A nanobody against a cupin domain from Pseudomonadota

The surface this nanobody covers is made mostly of loops, with short stretches of strand between them. It offers aromatic rings, prolines and a methionine for packing, and exposed backbone for hydrogen bonds. It belongs to a cupin domain-containing protein from Pseudomonadota.

Target: MKALTMRFDANDCLHLGADLSVSRGSNASPFHGFAGFTFTPVSMAGDAPHGGEMHPDGDEILYVVAGRIAVTLELDEVQTIEVGPGQGLIVPRGVWHKVHVLAPAEMVTLSPGPKLEFRAPR

Starting nanobody: QVQLVESGGGLVQAGGSLRLSCAASGFTSPGIISAWYRQAPGKEREWVAAIFPNGDITRYADSVKGRFTISRDNAKNTVYLQMNSLKPEDTAVYYCNVWGFSPSRTGQNYWGQGTQVTVSA

Backbone model:
């Protein structure tokens, strides 16, 4: 018998399985090895030290609750898109991107797995 | 109080080895991304190596590939840099960088004060 309900908070992430199940994931990372989607509350005051990230297994959603970010995406041409409170961004499968913190941000990410690629920091 | 303290630097002959450690204190959880940077006199700080989550993905600057290895021990909240086949060009102050969640649960960068590595010809 599976658990019926549970409260979670910003220290938790949730795994959304292909069977539409939801379970508690490992603590505290936008990075994962789960085959499915990971729902992650994220708070950032400074940029993560990498040169970019890419999810080969699916599209990613970034949704901003507070603050402001800019996301640089390597589409056919490089674009930088600002995302503020109440706004989100779809990062397509296979697109290299980097999140830049413009003002300390609180957001939710829905990230596909299991693979995640990184470039070296600059 | 959050602190990163580097150790293991020193004077070594070319071809020798050193192992740097970066001990984290005051963190409530291990860092998410850790890196080593270095700065030689009169030069800009440059990235050397990084370690990422999910199987400890590692990346290296071209100048150190095959000679340096970054690793970490999350139980000890410590990051290491094994430096083999050292060259005079590796002489620099080496800095530990950790991005992670502090007690406030906000991702941000932390820096150590550095440890000197000097490689003599």
């Amino acid at each position: 018998m599976k658990a019926l309900t549970m409260r979670f908070d910003a220290n938790d992430c949730l795994h959304l399985g292909a069977d539409l199940s939801v379970s508690r994931g490992s603590n505290a990372s936008p990075f994962h090895g789960f085959a499915g989607f990971t729902f992650t509350p994220v708070s950032m005051a400074g940029d993560a030290p990498h040169g970019g990230e890419m999810h080969p297994d699916g599209d990613e959603i970034l949704y901003v609750v507070a603050g402001r970010i800019a996301v640089t995406l390597e589409l056919d041409e490089v674009q930088t898109i600002e995302v503020g409170p109440g706004q989100g961004l779809i990062v397509p499968r296979g697109v290299w991107h980097k999140v830049h913190v413009l003002a300390p941000a609180e957001m939710v990410t829905l990230s596909p797995g299991p693979k995640l690629e990184f470039r070296a920091p600059r | 109080q959050v602190q990163l303290v580097e150790s293991g630097g020193g004077l070594v002959q070319a071809g020798g080895s050193l192992r740097l450690s970066c001990a984290a204190s005051g963190f409530t959880s291990p860092g998410i991304i850790s890196a080593w940077y270095r700065q030689a006199p009169g030069k800009e700080r440059e990235w050397v190596a990084a370690i990422f989550p999910n199987g400890d993905i590692t990346r290296y600057a071209d100048s150190v590939k095959g000679r340096f290895t970054i690793s970490r021990d999350n139980a000890k909240n410590t990051v290491y840099l094994q430096m083999n086949s050292l060259k005079p060009e590796d002489t620099a102050v080496y800095y530990c960088n950790v991005w992670g969640f502090s007690p406030s649960r906000t991702g941000q960068n932390y820096w150590g004060q550095g440890t000197q590595v000097t490689v003599s010809a």

Residues are numbered sequentially along each chain, without an antibody numbering scheme. All structures and effects described here are computed predictions of the interface, and none is measured. Each design is made from, and compared with, the best so far, called the template.

At the outset, the binder's CDR1 meets target Phe31 and Pro49, CDR2 lies against His50 and Phe118, and CDR3 follows the target from Ser43 to Pro49.

1. R105G removes a CDR3 arginine that hydrogen-bonds to target Asn11 and packs against it. The design is predicted to bind worse. Gly105 only grazes target Ser43, and binder Trp99 loses its packing on target Asp47. With no side chain, glycine cannot reach Asn11, and it may also loosen the loop.

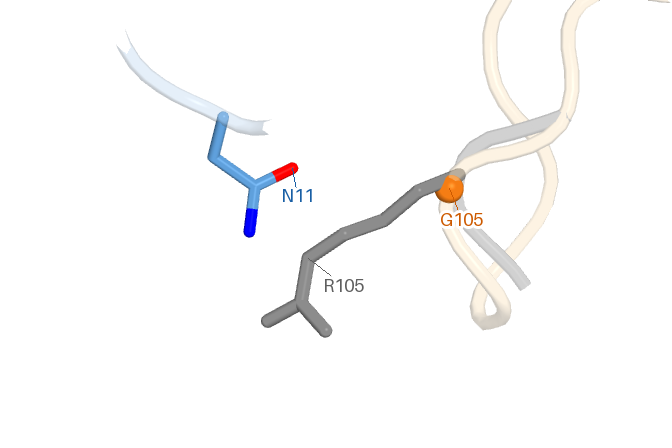
R105G beside target Asn11, with the old side chain in gray, the new one in orange and the target in blue. The close-ups each come from a single predicted structure, whose polar contacts are dashed; some don't hold up in repeat predictions, and the text doesn't count them.

2. R105T puts a short polar residue in place of the same arginine, the partner of target Asn11. This mutation is disfavored by the calculation. Thr105 makes only glancing contact with target Asn11 and Ser43. Threonine can donate a hydrogen bond, so the shortfall is probably one of reach.

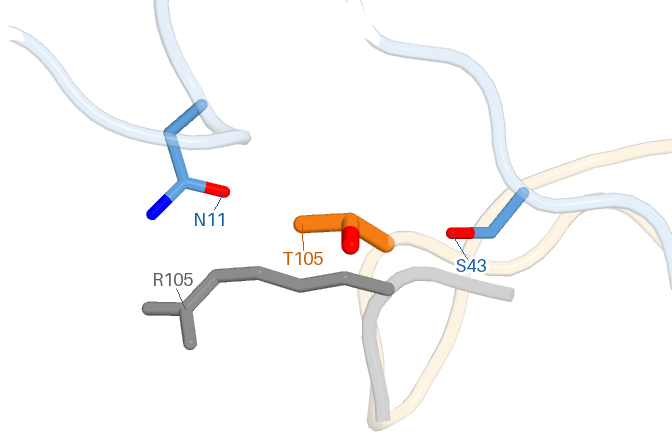
R105T with target Asn11 and Ser43.

3. F52I replaces a CDR2 ring that packs on both His50 and Phe118 of the target. The design comes out behind in the prediction. Ile52 retains Phe118 but loses His50, which suggests that a branched hydrophobic group cannot span the two rings as a broad aromatic face does.

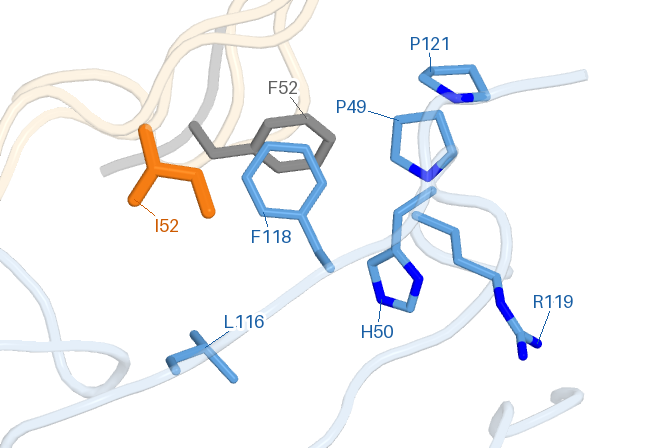
F52I among target Pro49, His50, Leu116, Phe118, Arg119 and Pro121.

4. I57T changes a CDR2 isoleucine that only brushes target Leu116 and Phe118. The mutation is predicted to boost binding, and it is carried into the template. Thr57 has no lasting contact with the target, but nearby binder Asn54 gains packing on Phe118. The benefit may be indirect, with a smaller, more polar residue at the rim letting the loop settle.

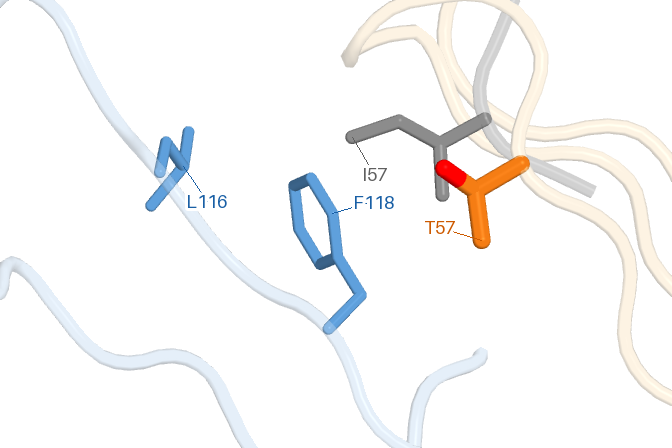
I57T near target Leu116 and Phe118.

5. F52L/N54P alters two CDR2 residues. Phe52 packs on target His50 and Phe118, while Asn54, in the present template, hydrogen-bonds to the backbone of target Leu116 and packs on Leu116 and Phe118. The pair is predicted to diminish binding. Leu52 holds only Phe118, Pro54 just skims Leu116 and Glu117, and binder Arg59 loses its hydrogen bond to the Phe118 backbone. Either mutation could be responsible, since leucine lacks the ring and proline has no hydrogen to donate.

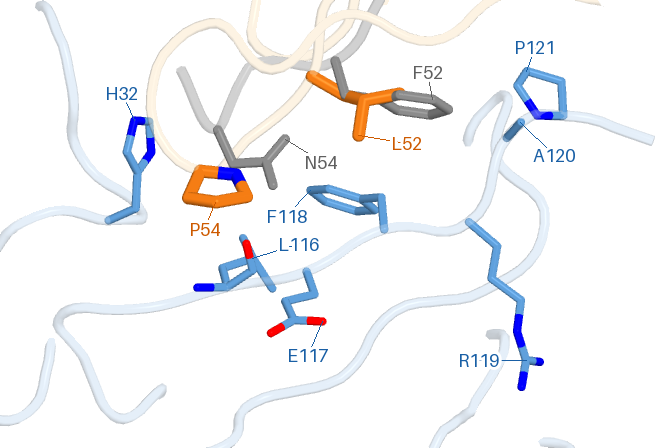
F52L/N54P with target His32, the stretch from Leu116 to Pro121.

6. R105T/G107Q changes the arginine bonded to target Asn11 and a CDR3 glycine whose backbone hydrogen-bonds to that of target Ser43, Ala45 and Gly46. The design is predicted to bind far worse. Thr105 hardly reaches Ser43, Gln107 makes no steady contact, and binder Trp99 loses its bond to the Gly46 backbone. R105T alone cost less on the earlier template, so glutamine may add to the loss by unsettling the backbone pairing.

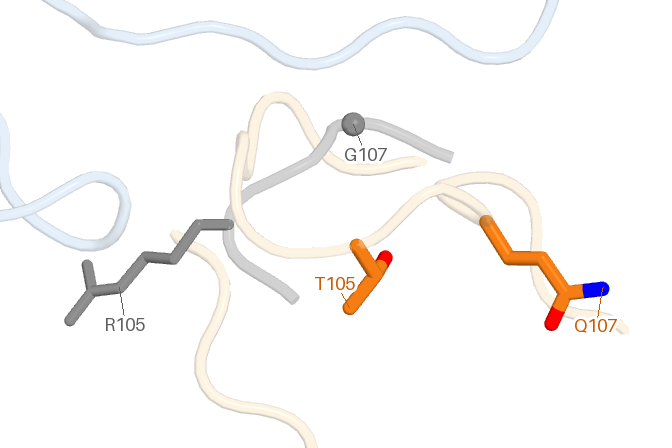
R105T/G107Q, with the template laid onto the new pose and no target residues drawn.

7. N54Q/N109S lengthens the asparagine bonded to the backbone of target Leu116 and shortens a CDR3 asparagine bonded to the backbone of target Asp47. The calculation strongly disfavors the pair. Gln54 merely packs on Leu116, and Ser109 has no stable partner. Binder Trp99 loses its Gly46 bond and Asp47 packing, and binder Thr106 loses a hydrogen bond to target Ser43. Both new residues are polar, so length and geometry probably matter, although their effects cannot be separated.

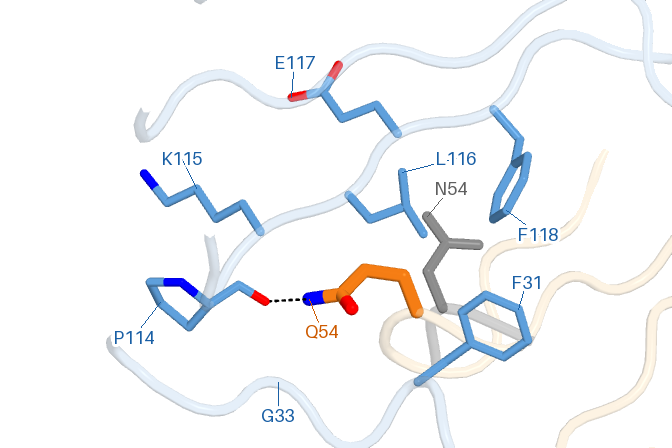
N54Q with target Phe31, Gly33 and Pro114 through Phe118.

8. I32R/N54D introduces charges in place of CDR1 Ile32, which packs on target Phe31, and Asn54, which bonds to the target's Leu116 backbone. The design comes out far behind in the prediction. The binder cannot be placed with confidence, so no new contacts can be assigned. Aspartate lacks the amide donor of asparagine, and arginine brings charge to a nonpolar contact, but these remain only possible causes.

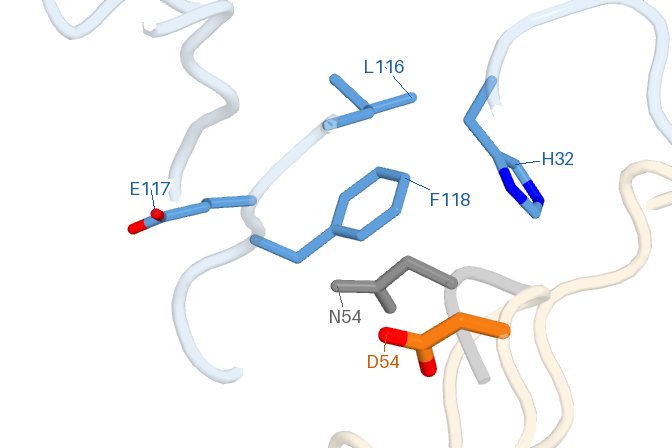
N54D near target His32, Leu116, Glu117 and Phe118.

9. A50Y/N109K enlarges CDR2 Ala50, which rests on target Pro121, and Asn109, which bonds to the backbone of target Asp47. Predicted binding is greatly diminished. The model gives no reliable placement of the binder. Tyrosine may be too bulky for the space beside Pro121, or lysine may fail to replace the backbone bond, and this design cannot tell the two apart.

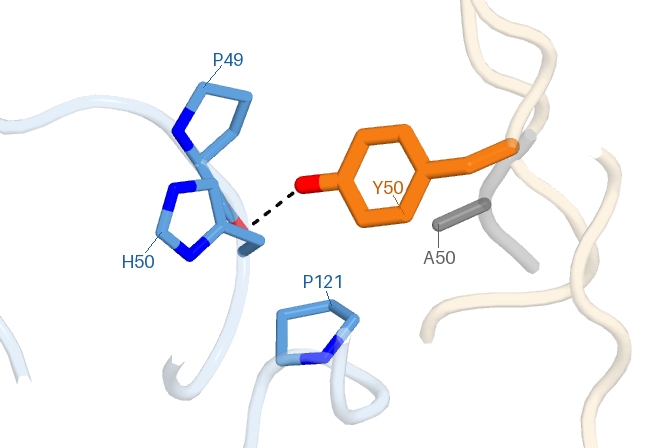
A50Y near target Pro49, His50 and Pro121.

10. N54Y puts a large ring where binder Asn54 bonds to the target's Leu116 backbone and packs on Leu116 and Phe118. It is predicted to bind much worse. Tyr54 packs on target Phe31, His32 and Leu116, but the hydrogen bond and the Phe118 contact are gone. In CDR3, Gly107 also loses its backbone bond to target Gly46. The new packing apparently does not make up for the lost polar anchors.

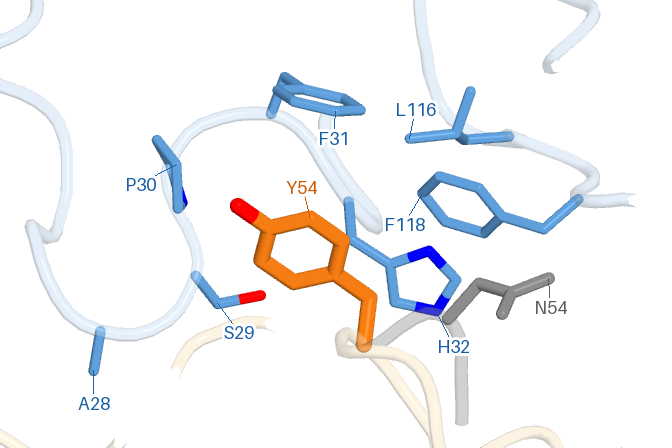
N54Y with target Ala28 through His32, Leu116 and Phe118.

11. N54P, now on its own, replaces the same asparagine at target Leu116 and Phe118. The calculation disfavors it. Pro54 packs on His32 and Leu116 without a hydrogen bond. Binder Ile32 moves from target Phe31 to Pro30, while binder Ile33 and Pro53 pick up Phe118 and His32, respectively. In CDR3, Trp99 loses its Asp47 packing and Arg105 its bond to Asn11. As with tyrosine, losing the amide seems to disturb contacts well beyond CDR2.

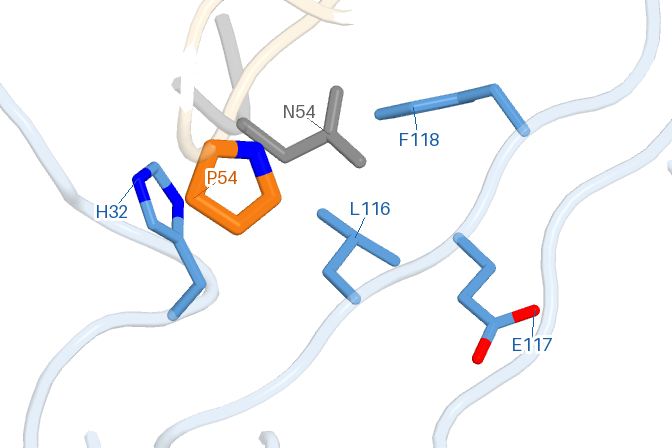
N54P with target His32, Leu116, Glu117 and Phe118.

12. F52S trades the ring that spans target His50 and Phe118 for a small hydroxyl group. This design falls far behind in the prediction. Ser52 touches only Phe118, and the binder shifts. Its Ile33, Ala50 and Thr57 close on Phe118, while Ile33 leaves Pro49, Pro53 leaves Phe118 and Asn54 loses its Leu116 bond. The ring therefore seems to help position its neighbors.

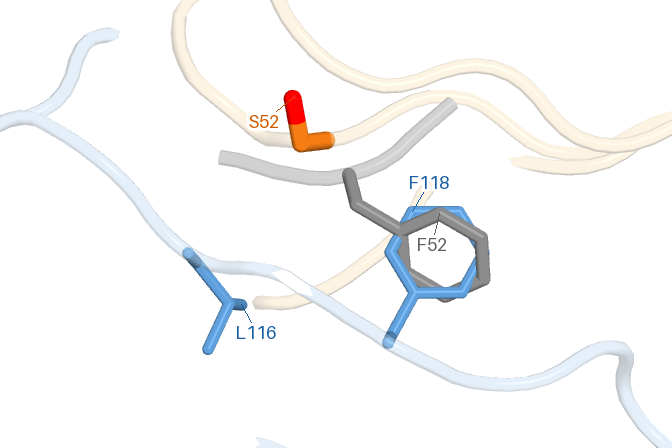
F52S near target Leu116 and Phe118, with the template laid onto the new pose.

13. T106I/G107L makes two CDR3 residues more hydrophobic. Thr106 hydrogen-bonds to target Ser43 and packs on Ser43, Met44 and Ala45, while Gly107 pairs with the backbone of Ser43, Ala45 and Gly46. The design is predicted to bind better, and both mutations join the template. Ile106 gives up the hydrogen bond and Met44 but still packs on Ser43 and Ala45. Leu107 preserves the backbone pairing and packs on Met44, so glycine is not required here. Nonpolar cover over intact backbone bonds is a plausible reason for the gain, though neither mutation is tested alone.

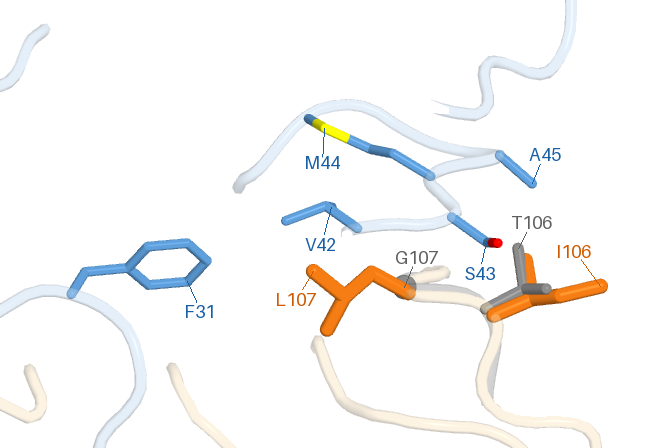
T106I/G107L with target Phe31 and Val42 through Ala45.

14. F52V/Q108H changes the ring on target His50 and Phe118, together with a CDR3 glutamine that lightly touches target Ala45 and Gly46. The pair is heavily disfavored by the calculation. Val52 keeps only Phe118, and His108 grazes Ala45. Binder Ile33 moves from Pro49 to His50 and Phe118, framework Tyr37 takes over from Ala50 on Pro121, and Pro53 loses a backbone hydrogen bond to target His32. Losing the ring fits the earlier results at position 52, but histidine may contribute.

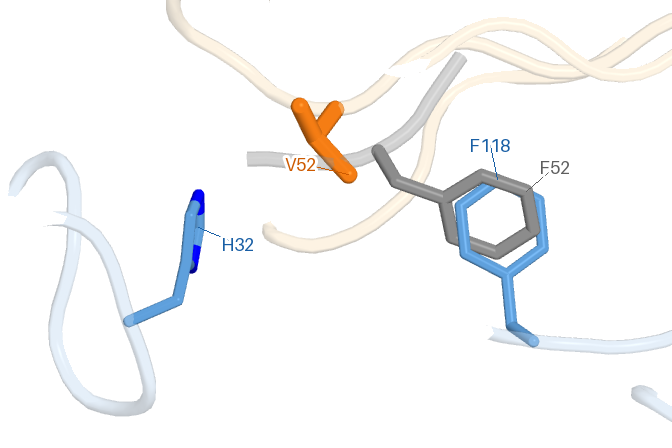
F52V near target His32 and Phe118, with the template laid onto the new pose.

15. I33V trims one carbon from the CDR1 isoleucine that packs on target Pro49. The mutation is predicted to diminish binding sharply. Val33 still packs on Pro49, and binder Leu107 even gains contact with target Val42. The contacts do not explain so large a loss.

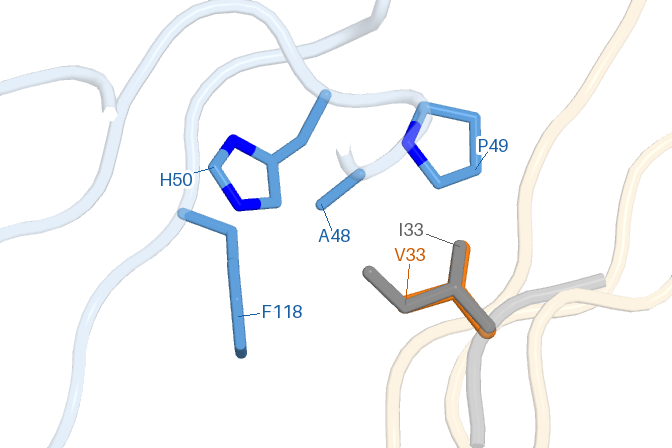
I33V with target Ala48, Pro49, His50 and Phe118.

The best design overall is design 13, which carries I57T/T106I/G107L. It is predicted to bind far better than the starting nanobody, although confidence in its modelled interface is only moderate.

Final nanobody: QVQLVESGGGLVQAGGSLRLSCAASGFTSPGIISAWYRQAPGKEREWVAAIFPNGDTTRYADSVKGRFTISRDNAKNTVYLQMNSLKPEDTAVYYCNVWGFSPSRILQNYWGQGTQVTVSA

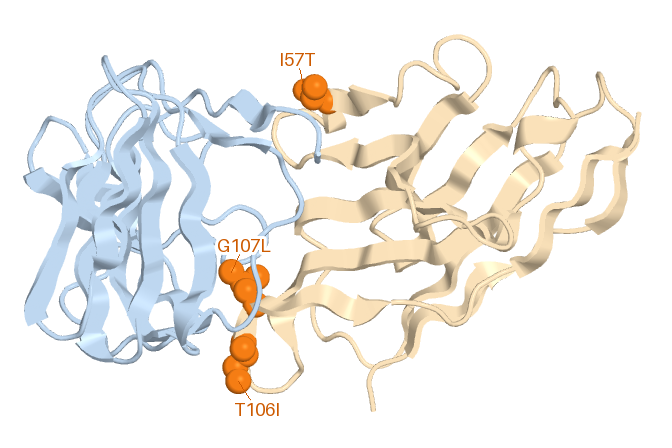
The final complex, with the target in pale blue, the binder in pale orange and side chains that differ from the start as orange spheres.

Against this target, the predictions favor a binder that combines backbone hydrogen bonds with closely fitted packing. In CDR2, they favor phenylalanine at 52 to span target His50 and Phe118, asparagine at 54 for the Leu116 backbone, and threonine over isoleucine at 57. In CDR1, isoleucine at 33 is preferred to valine on target Pro49. In CDR3, they favor the long arginine at 105 for target Asn11, and the isoleucine and leucine pair at 106 and 107 along Ser43 to Gly46, with the backbone pairing intact.

Other contacts persist without being tested individually. Binder Trp99 packs on target Met44 and Asp47 through Pro49, Trp47 and Ala50 meet Pro121, and Arg59 and Asn109 bond to the backbone of Phe118 and Asp47, respectively.

The predictions argue against shortening residues 33 or 105, removing the ring at 52 and replacing the amide at 54. Glutamine at 107, histidine at 108, arginine at 32, tyrosine at 50, and serine or lysine at 109 appear only in disfavored pairs, so the case against each is less certain.